Substitutions in a minibinder against a Chloroflexota glutaredoxin domain-containing protein

Target, a glutaredoxin domain-containing protein from Chloroflexota: MTQPTSEIVMYTHPDCPFSAAAKMDYRRNKTPYTEIDLGQQPEKIPELTALTNGERITPVIVEGSQVTIGFKGQY

Starting design, a minibinder of 92 residues: SAERRRAVRHLKNFIASPDKFFGDDSEEDWSDIVTALIGIIDLVPSSMLTKKERDKLRKILKKIISINNNAKSKRLKARGEDLISRIKRLLQ

Predicted complex (target, then binder):
Amino acid sequence: MTQPTSEIVMYTHPDCPFSAAAKMDYRRNKTPYTEIDLGQQPEKIPELTALTNGERITPVIVEGSQVTIGFKGQY
Amino acid sequence: SAERRRAVRHLKNFIASPDKFFGDDSEEDWSDIVTALIGIIDLVPSSMLTKKERDKLRKILKKIISINNNAKSKRLKARGEDLISRIKRLLQ
């Protein structure tokens, strides 16, 4: 069985300005990513909080095993 | 509420670091910023902002108005005007 394919996944929320800022940066740099919009998929909030030790913080950017909380350290 | 606390944090952090949100003002980028701010602005009472924060938001509002005047989509312009009105209400 193959392992899941690594990709950049960004957890965002529509009410989060730094989520918007992160998306702007990735679009400007043409860096592909998969967005998980927690306003559209609130059932994925536990997936997010597992990455953040229980806190609902966005954006969170995941690439393989690397998890980055916030955009340039801001959320 | 947790929702209000998050909105207050988001707005304060936006006010503190506005340069992260303004740049190559594509319609999609501007739409995302407008959506985020509309979603939080009415949850934040004026009393939760310091005078310094309100003064800085007045300066940021001038930039928001300028960017929205350049938006091409009529729908986006209208959403930006809605945001501008909400910010003005927050500021008095």

The site on the target includes a loop bearing P14, D15 and C16, followed by a helical surface that runs from the nonpolar P17, F18, A20, A21 and M24 to the positively charged K23 and R27. Other target loops contribute R56, F71, K72, Q74 and Y75. The binder faces this site with its first two helices and the loop between them.

All structures and outcomes here are computed predictions, and real binding may behave differently. Each variant is made from, and compared with, the best design so far, called the parent sequence.

1. R9A, in the binder's first helix, is predicted to impair binding severely. In the parent sequence, R9 lies against target Y75 and forms a hydrogen bond to its backbone. Alanine has neither the reach nor the side-chain donors to do the same, and the variant cannot be placed reliably on the target. The long arginine probably helps secure this helix to the end of the target chain, and it is retained.

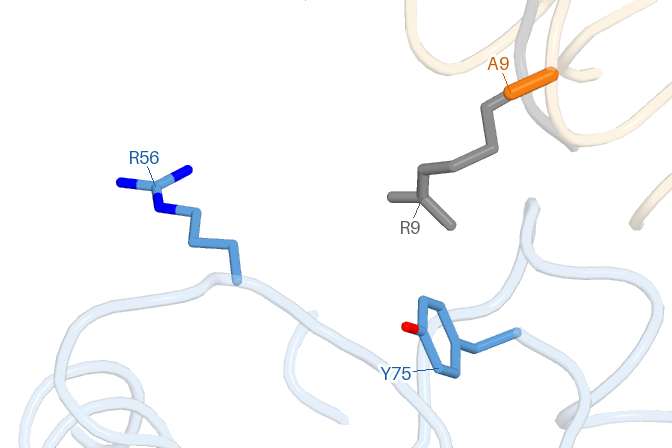
R9A is shown with target R56 and Y75, with the old side chain in gray, the new one in orange and the target's residues in blue. These views use one predicted model apiece and draw its polar contacts as dashes; the discussion ignores those that don't recur across predictions.

2. F21M, in the binder's connecting loop, is predicted to impair binding greatly. F21 rests on a nonpolar patch formed by target P17, F18 and A21, whereas the methionine variant has no dependable bound arrangement. Methionine is also hydrophobic, but it is flexible and lacks a flat ring, which suggests that this patch is sensitive to shape as well as to polarity.

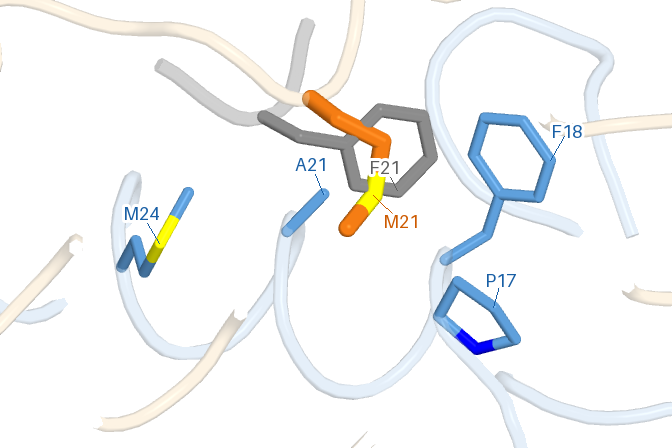
F21M is shown beside target P17, F18, A21 and M24.

3. With E28W, in the second helix, predicted binding is much weaker. Binder E28 lies along target R27 and forms a salt bridge with it. Tryptophan removes that charge, and the binder adopts a different pose in which W28 meets target F18, F71, K72 and Q74. A large aromatic residue can thus find new partners while the design as a whole fares worse, perhaps because reaching them disturbs the original fit.

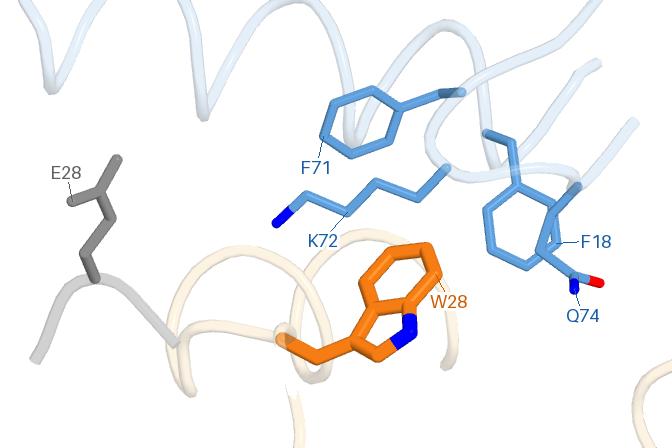
E28W is shown with target F18, F71, K72 and Q74, with the old binder laid onto the new pose.

4. A36T, further along the second helix, is predicted to impair binding sharply. Binder A36 sits against target P17, and its backbone forms a hydrogen bond with the backbone of target P14. With threonine, no convincing complex emerges. Backbones that approach this closely leave little room, so the branched side chain may simply be too large. The parent sequence keeps alanine.

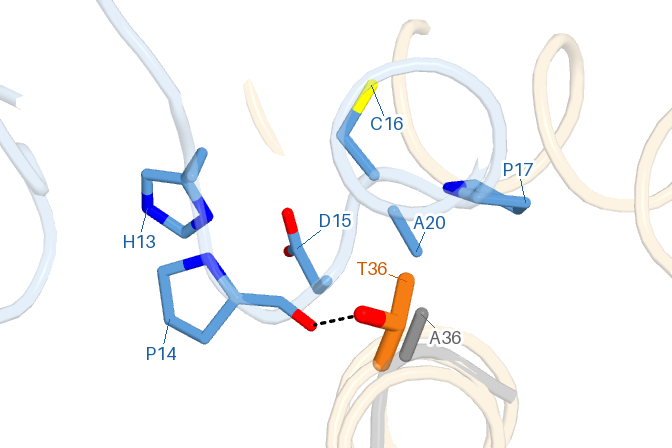
A36T is shown among target H13, P14, D15, C16, P17 and A20.

5. R6Y/N13Y places two tyrosines in the first helix and is predicted to impair binding by a wide margin. Binder R6 touches target R56, an awkward pairing of like charges, while Y6 instead meets target P17 and Y75. Y13 preserves the contact of N13 with target F18 but loses its hydrogen bond to the Y75 backbone. Neighboring binder residues also shift: H10 trades target C16 for F18, R9 stops packing against Y75, and S17 loses its hydrogen bond to Q74. Any relief of charge repulsion seems outweighed by this rearrangement, although the effects of the two substitutions cannot be separated.

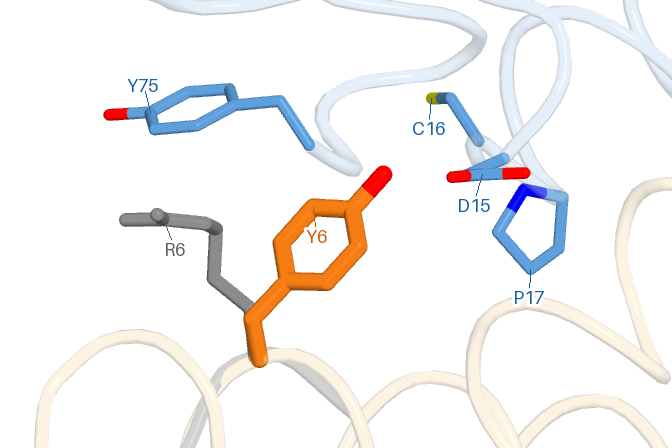
R6Y is shown with target D15, C16, P17 and Y75, with the old binder superimposed on the new pose.

6. S17N/I38L, which changes the loop and the second helix, is predicted to improve binding. Binder N17 keeps the hydrogen bond that serine makes to target Q74 and adds packing against both Q74 and F18. The larger amide plausibly fills more space while remaining a good polar partner. Neither isoleucine nor leucine at binder position 38 touches the target consistently. The visible gain is therefore at position 17, but an indirect contribution from L38 cannot be excluded. Both substitutions enter the parent sequence.

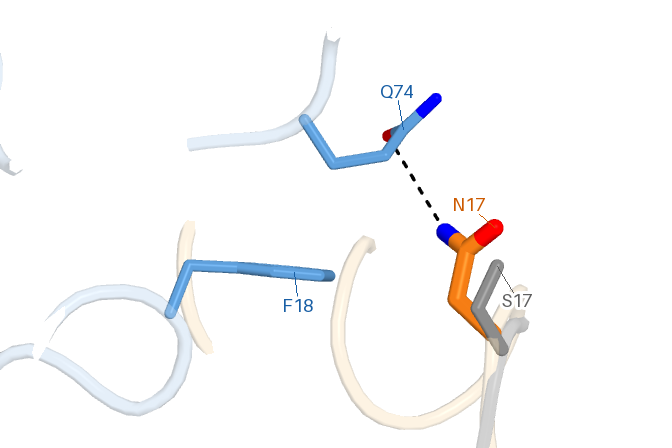
S17N is shown next to target F18 and Q74.

7. For F21D, in the loop, the prediction is a large loss of binding. The binder ring that covers target P17, F18 and A21 gives way to a short, charged side chain, and the binder's position on the target becomes uncertain. Aspartate offers little nonpolar surface and is costly to remove from water, so it is probably a poor match for this patch.

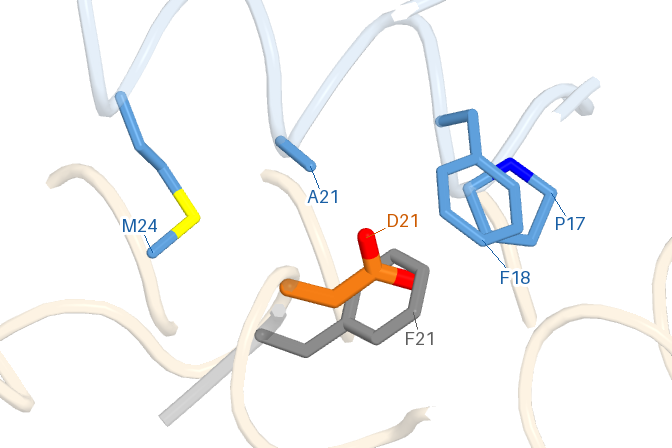
F21D is shown with target P17, F18, A21 and M24, with the variant laid onto the earlier design's pose.

8. F14L, in the first helix, is predicted to impair binding strongly. Binder F14 only grazes target P17 and F18. Leucine makes firmer contact with P17, while binder N17 loses its packing against target F18. These small changes do not readily explain so large an effect. One possibility is that the phenylalanine supports the binder's own structure near the loop, and it stays in the parent sequence.

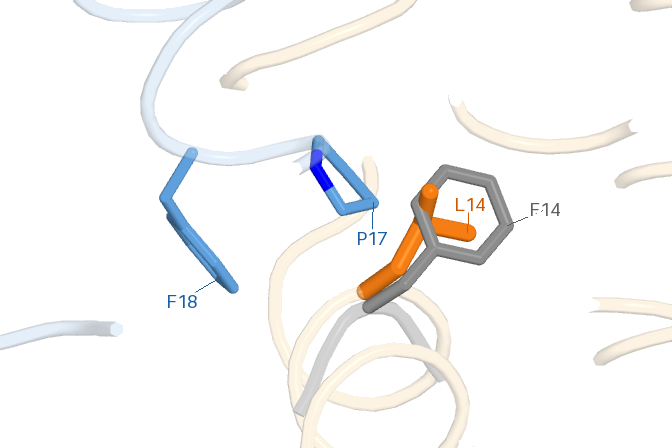
F14L is shown beside target P17 and F18.

9. A36M/I40V alters neighboring turns of the second helix, and predicted binding falls steeply. In the parent sequence, A36 and I40 both lie against target D15 and P17. The variant yields no trustworthy pose from which to read new contacts. Crowding by methionine would agree with the result for A36T, but shortening isoleucine to valine could also remove useful packing, so neither substitution can be blamed alone.

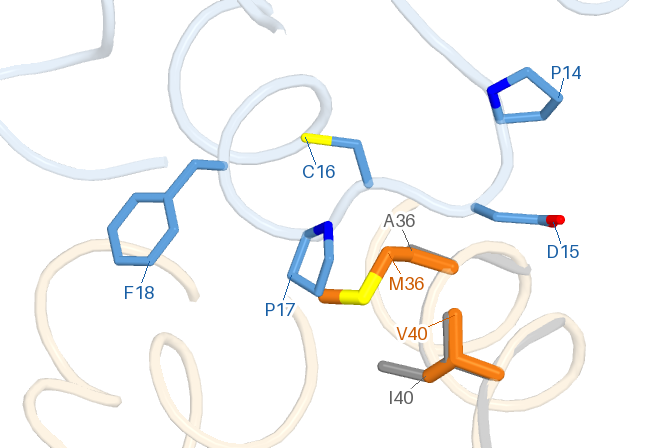
A36M/I40V is shown with target P14, D15, C16, P17 and F18, with the variant placed on the earlier design's pose.

10. L37M, also in the second helix, is predicted to impair binding. Both side chains make only glancing contact with target P17, so the contacts leave the difference unexplained. Leucine may hold this part of the binder in shape better than the more flexible methionine does. The substitution is not carried forward.

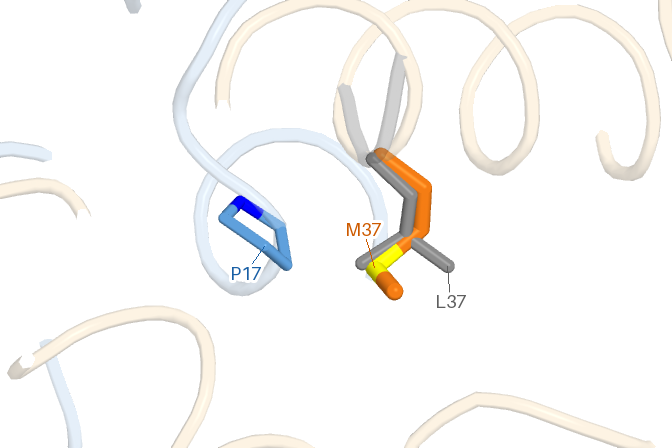
L37M is shown near target P17.

11. With D24T, in the loop, binding is predicted to improve. Binder D24 forms a salt bridge with target R28 in the starting design, but scarcely reaches it in the current parent sequence. Threonine settles against target M24 instead. Elsewhere, binder A36 gains contact with target C16, and binder I33 loses contact with target M24. A neutral side chain with a methyl group may suit this nonpolar neighbor better than a poorly paired charge does. T24 joins the parent sequence.

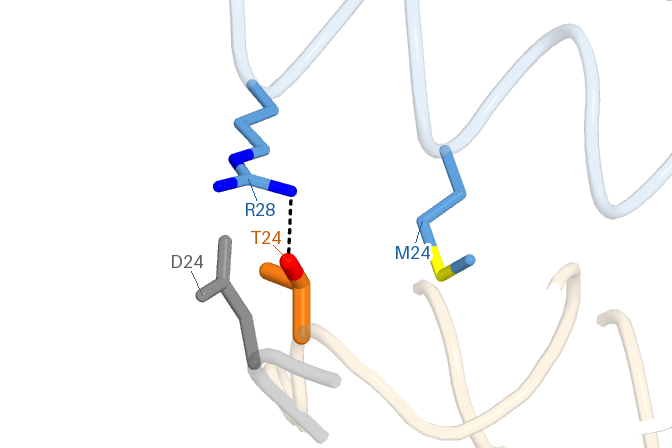
D24T is shown with target M24 and R28.

12. K20L, another loop substitution, is predicted to improve binding. Leucine touches the same target residues as lysine, F18 and K72, although binder N17 no longer packs against F18. Since position 20 keeps its partners, the likely explanation lies in their chemistry: leucine offers a nonpolar surface to the aromatic ring and removes a positive charge from beside target K72. The parent sequence now carries L20.

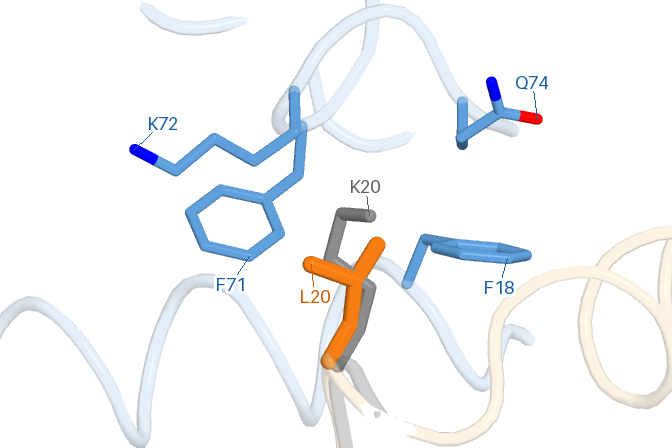
K20L is shown among target F18, F71, K72 and Q74.

13. F21E, in the same loop, is predicted to impair binding. Glutamate gives up the ring's contacts with target P17, F18 and A21 and lies against target M24. Binder L20 gains target A21 while losing K72, and binder I33 picks up target A20. These adjustments apparently do not replace the ring. Methionine, aspartate and glutamate all fall short of phenylalanine here, consistent with a patch that prefers a broad aromatic surface.

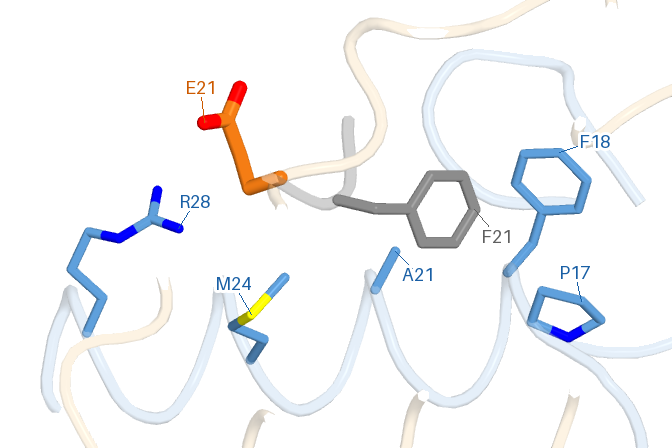
F21E is shown with target P17, F18, A21, M24 and R28.

14. E28F/D29P, early in the second helix, weakens predicted binding. Both acidic binder residues form salt bridges with target R27, and both bridges disappear. F28 packs against target M24, P29 keeps the contact that aspartate has with M24, and binder L20 gains contact with target Q74. Lost charge pairing is a plausible cause, and proline may also alter the helix backbone, but this variant does not distinguish the two. Neither substitution is kept.

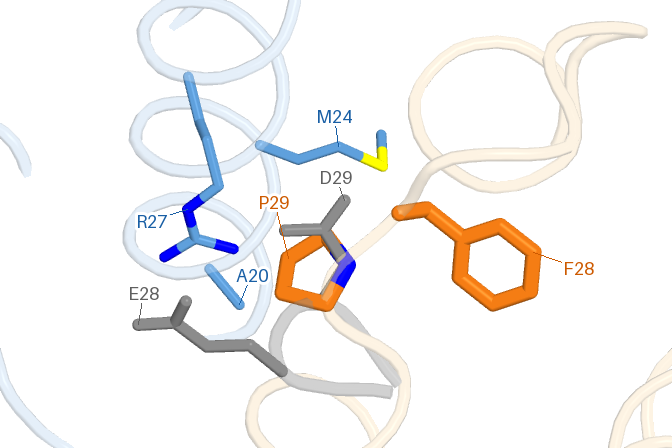
E28F/D29P is shown beside target A20, M24 and R27.

15. D25L, in the loop, leaves predicted binding essentially unchanged. Binder D25 has no consistent partner on the target, whereas leucine reaches target M24. The added contact brings no clear benefit, possibly because modest packing from a loop only offsets the loss of a residue that is comfortable in water. The parent sequence retains D25.

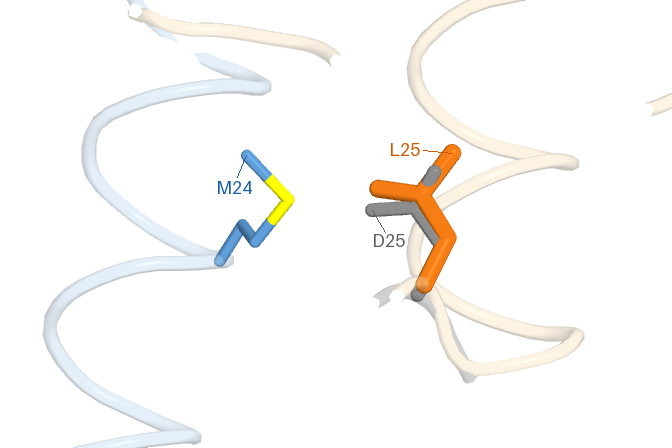
D25L is shown next to target M24.

16. D29F, in the second helix, is predicted to bind about as well as the parent sequence. Phenylalanine loses the salt bridge to target R27, keeps contact with M24 and adds A20. Binder L20 also gains target Q74, and binder I33 gains target P17 and A20, while binder I40 loses P17. The new packing appears to compensate for what is lost without exceeding it, so D29 remains.

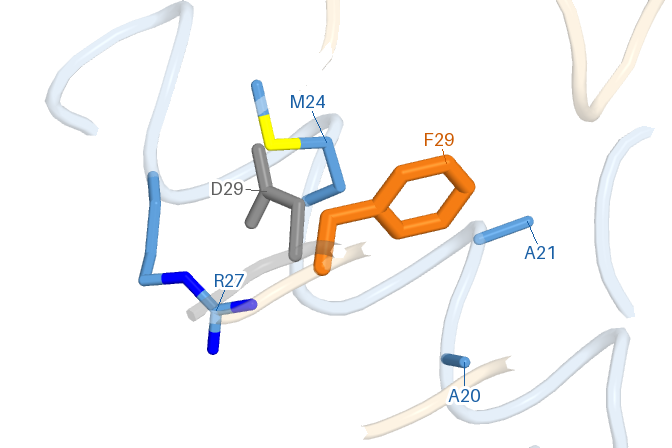
D29F is shown with target A20, A21, M24 and R27.

The best design overall carries S17N/K20L/D24T/I38L and is predicted to bind far better than the starting design, with a confidently modelled interface.

Final sequence: SAERRRAVRHLKNFIANPDLFFGTDSEEDWSDIVTALLGIIDLVPSSMLTKKERDKLRKILKKIISINNNAKSKRLKARGEDLISRIKRLLQ

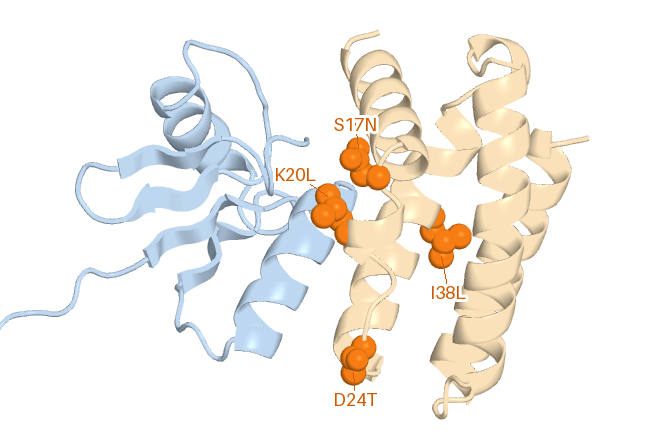
The whole final complex is shown with the target in pale blue, the binder in pale orange and the side chains that differ from the start as orange spheres.

Against this target, the predictions favor close nonpolar packing around P17 and F18. The binder supplies it with an aromatic F21, a hydrophobic L20 beside target F18 and K72, and a small A36 that, together with I40, fits against target D15 and P17. Binder F14 and L37 are also preferred to the alternatives tried, despite their slight contact with the target.

Around that center, the predictions favor polar side chains with defined partners. Binder R9 and N13 form hydrogen bonds to the backbone of target Y75, and N17, introduced together with L38, forms one to target Q74. The acidic binder residues E28, D29 and D32 pair with target R27, and D32 also with K23, though position 29 can exchange its charge for aromatic packing at little predicted cost. Threonine is favored over aspartate at binder position 24, even though its contact with target M24 is not a steady feature of the final complex.

The predictions argue against replacing the ring at binder position 21, shortening R9, enlarging A36, or putting bulky aromatics at position 28 or at positions 6 and 13 together. They favor added hydrophobic surface where it suits the neighboring target residues and preserves the existing fit.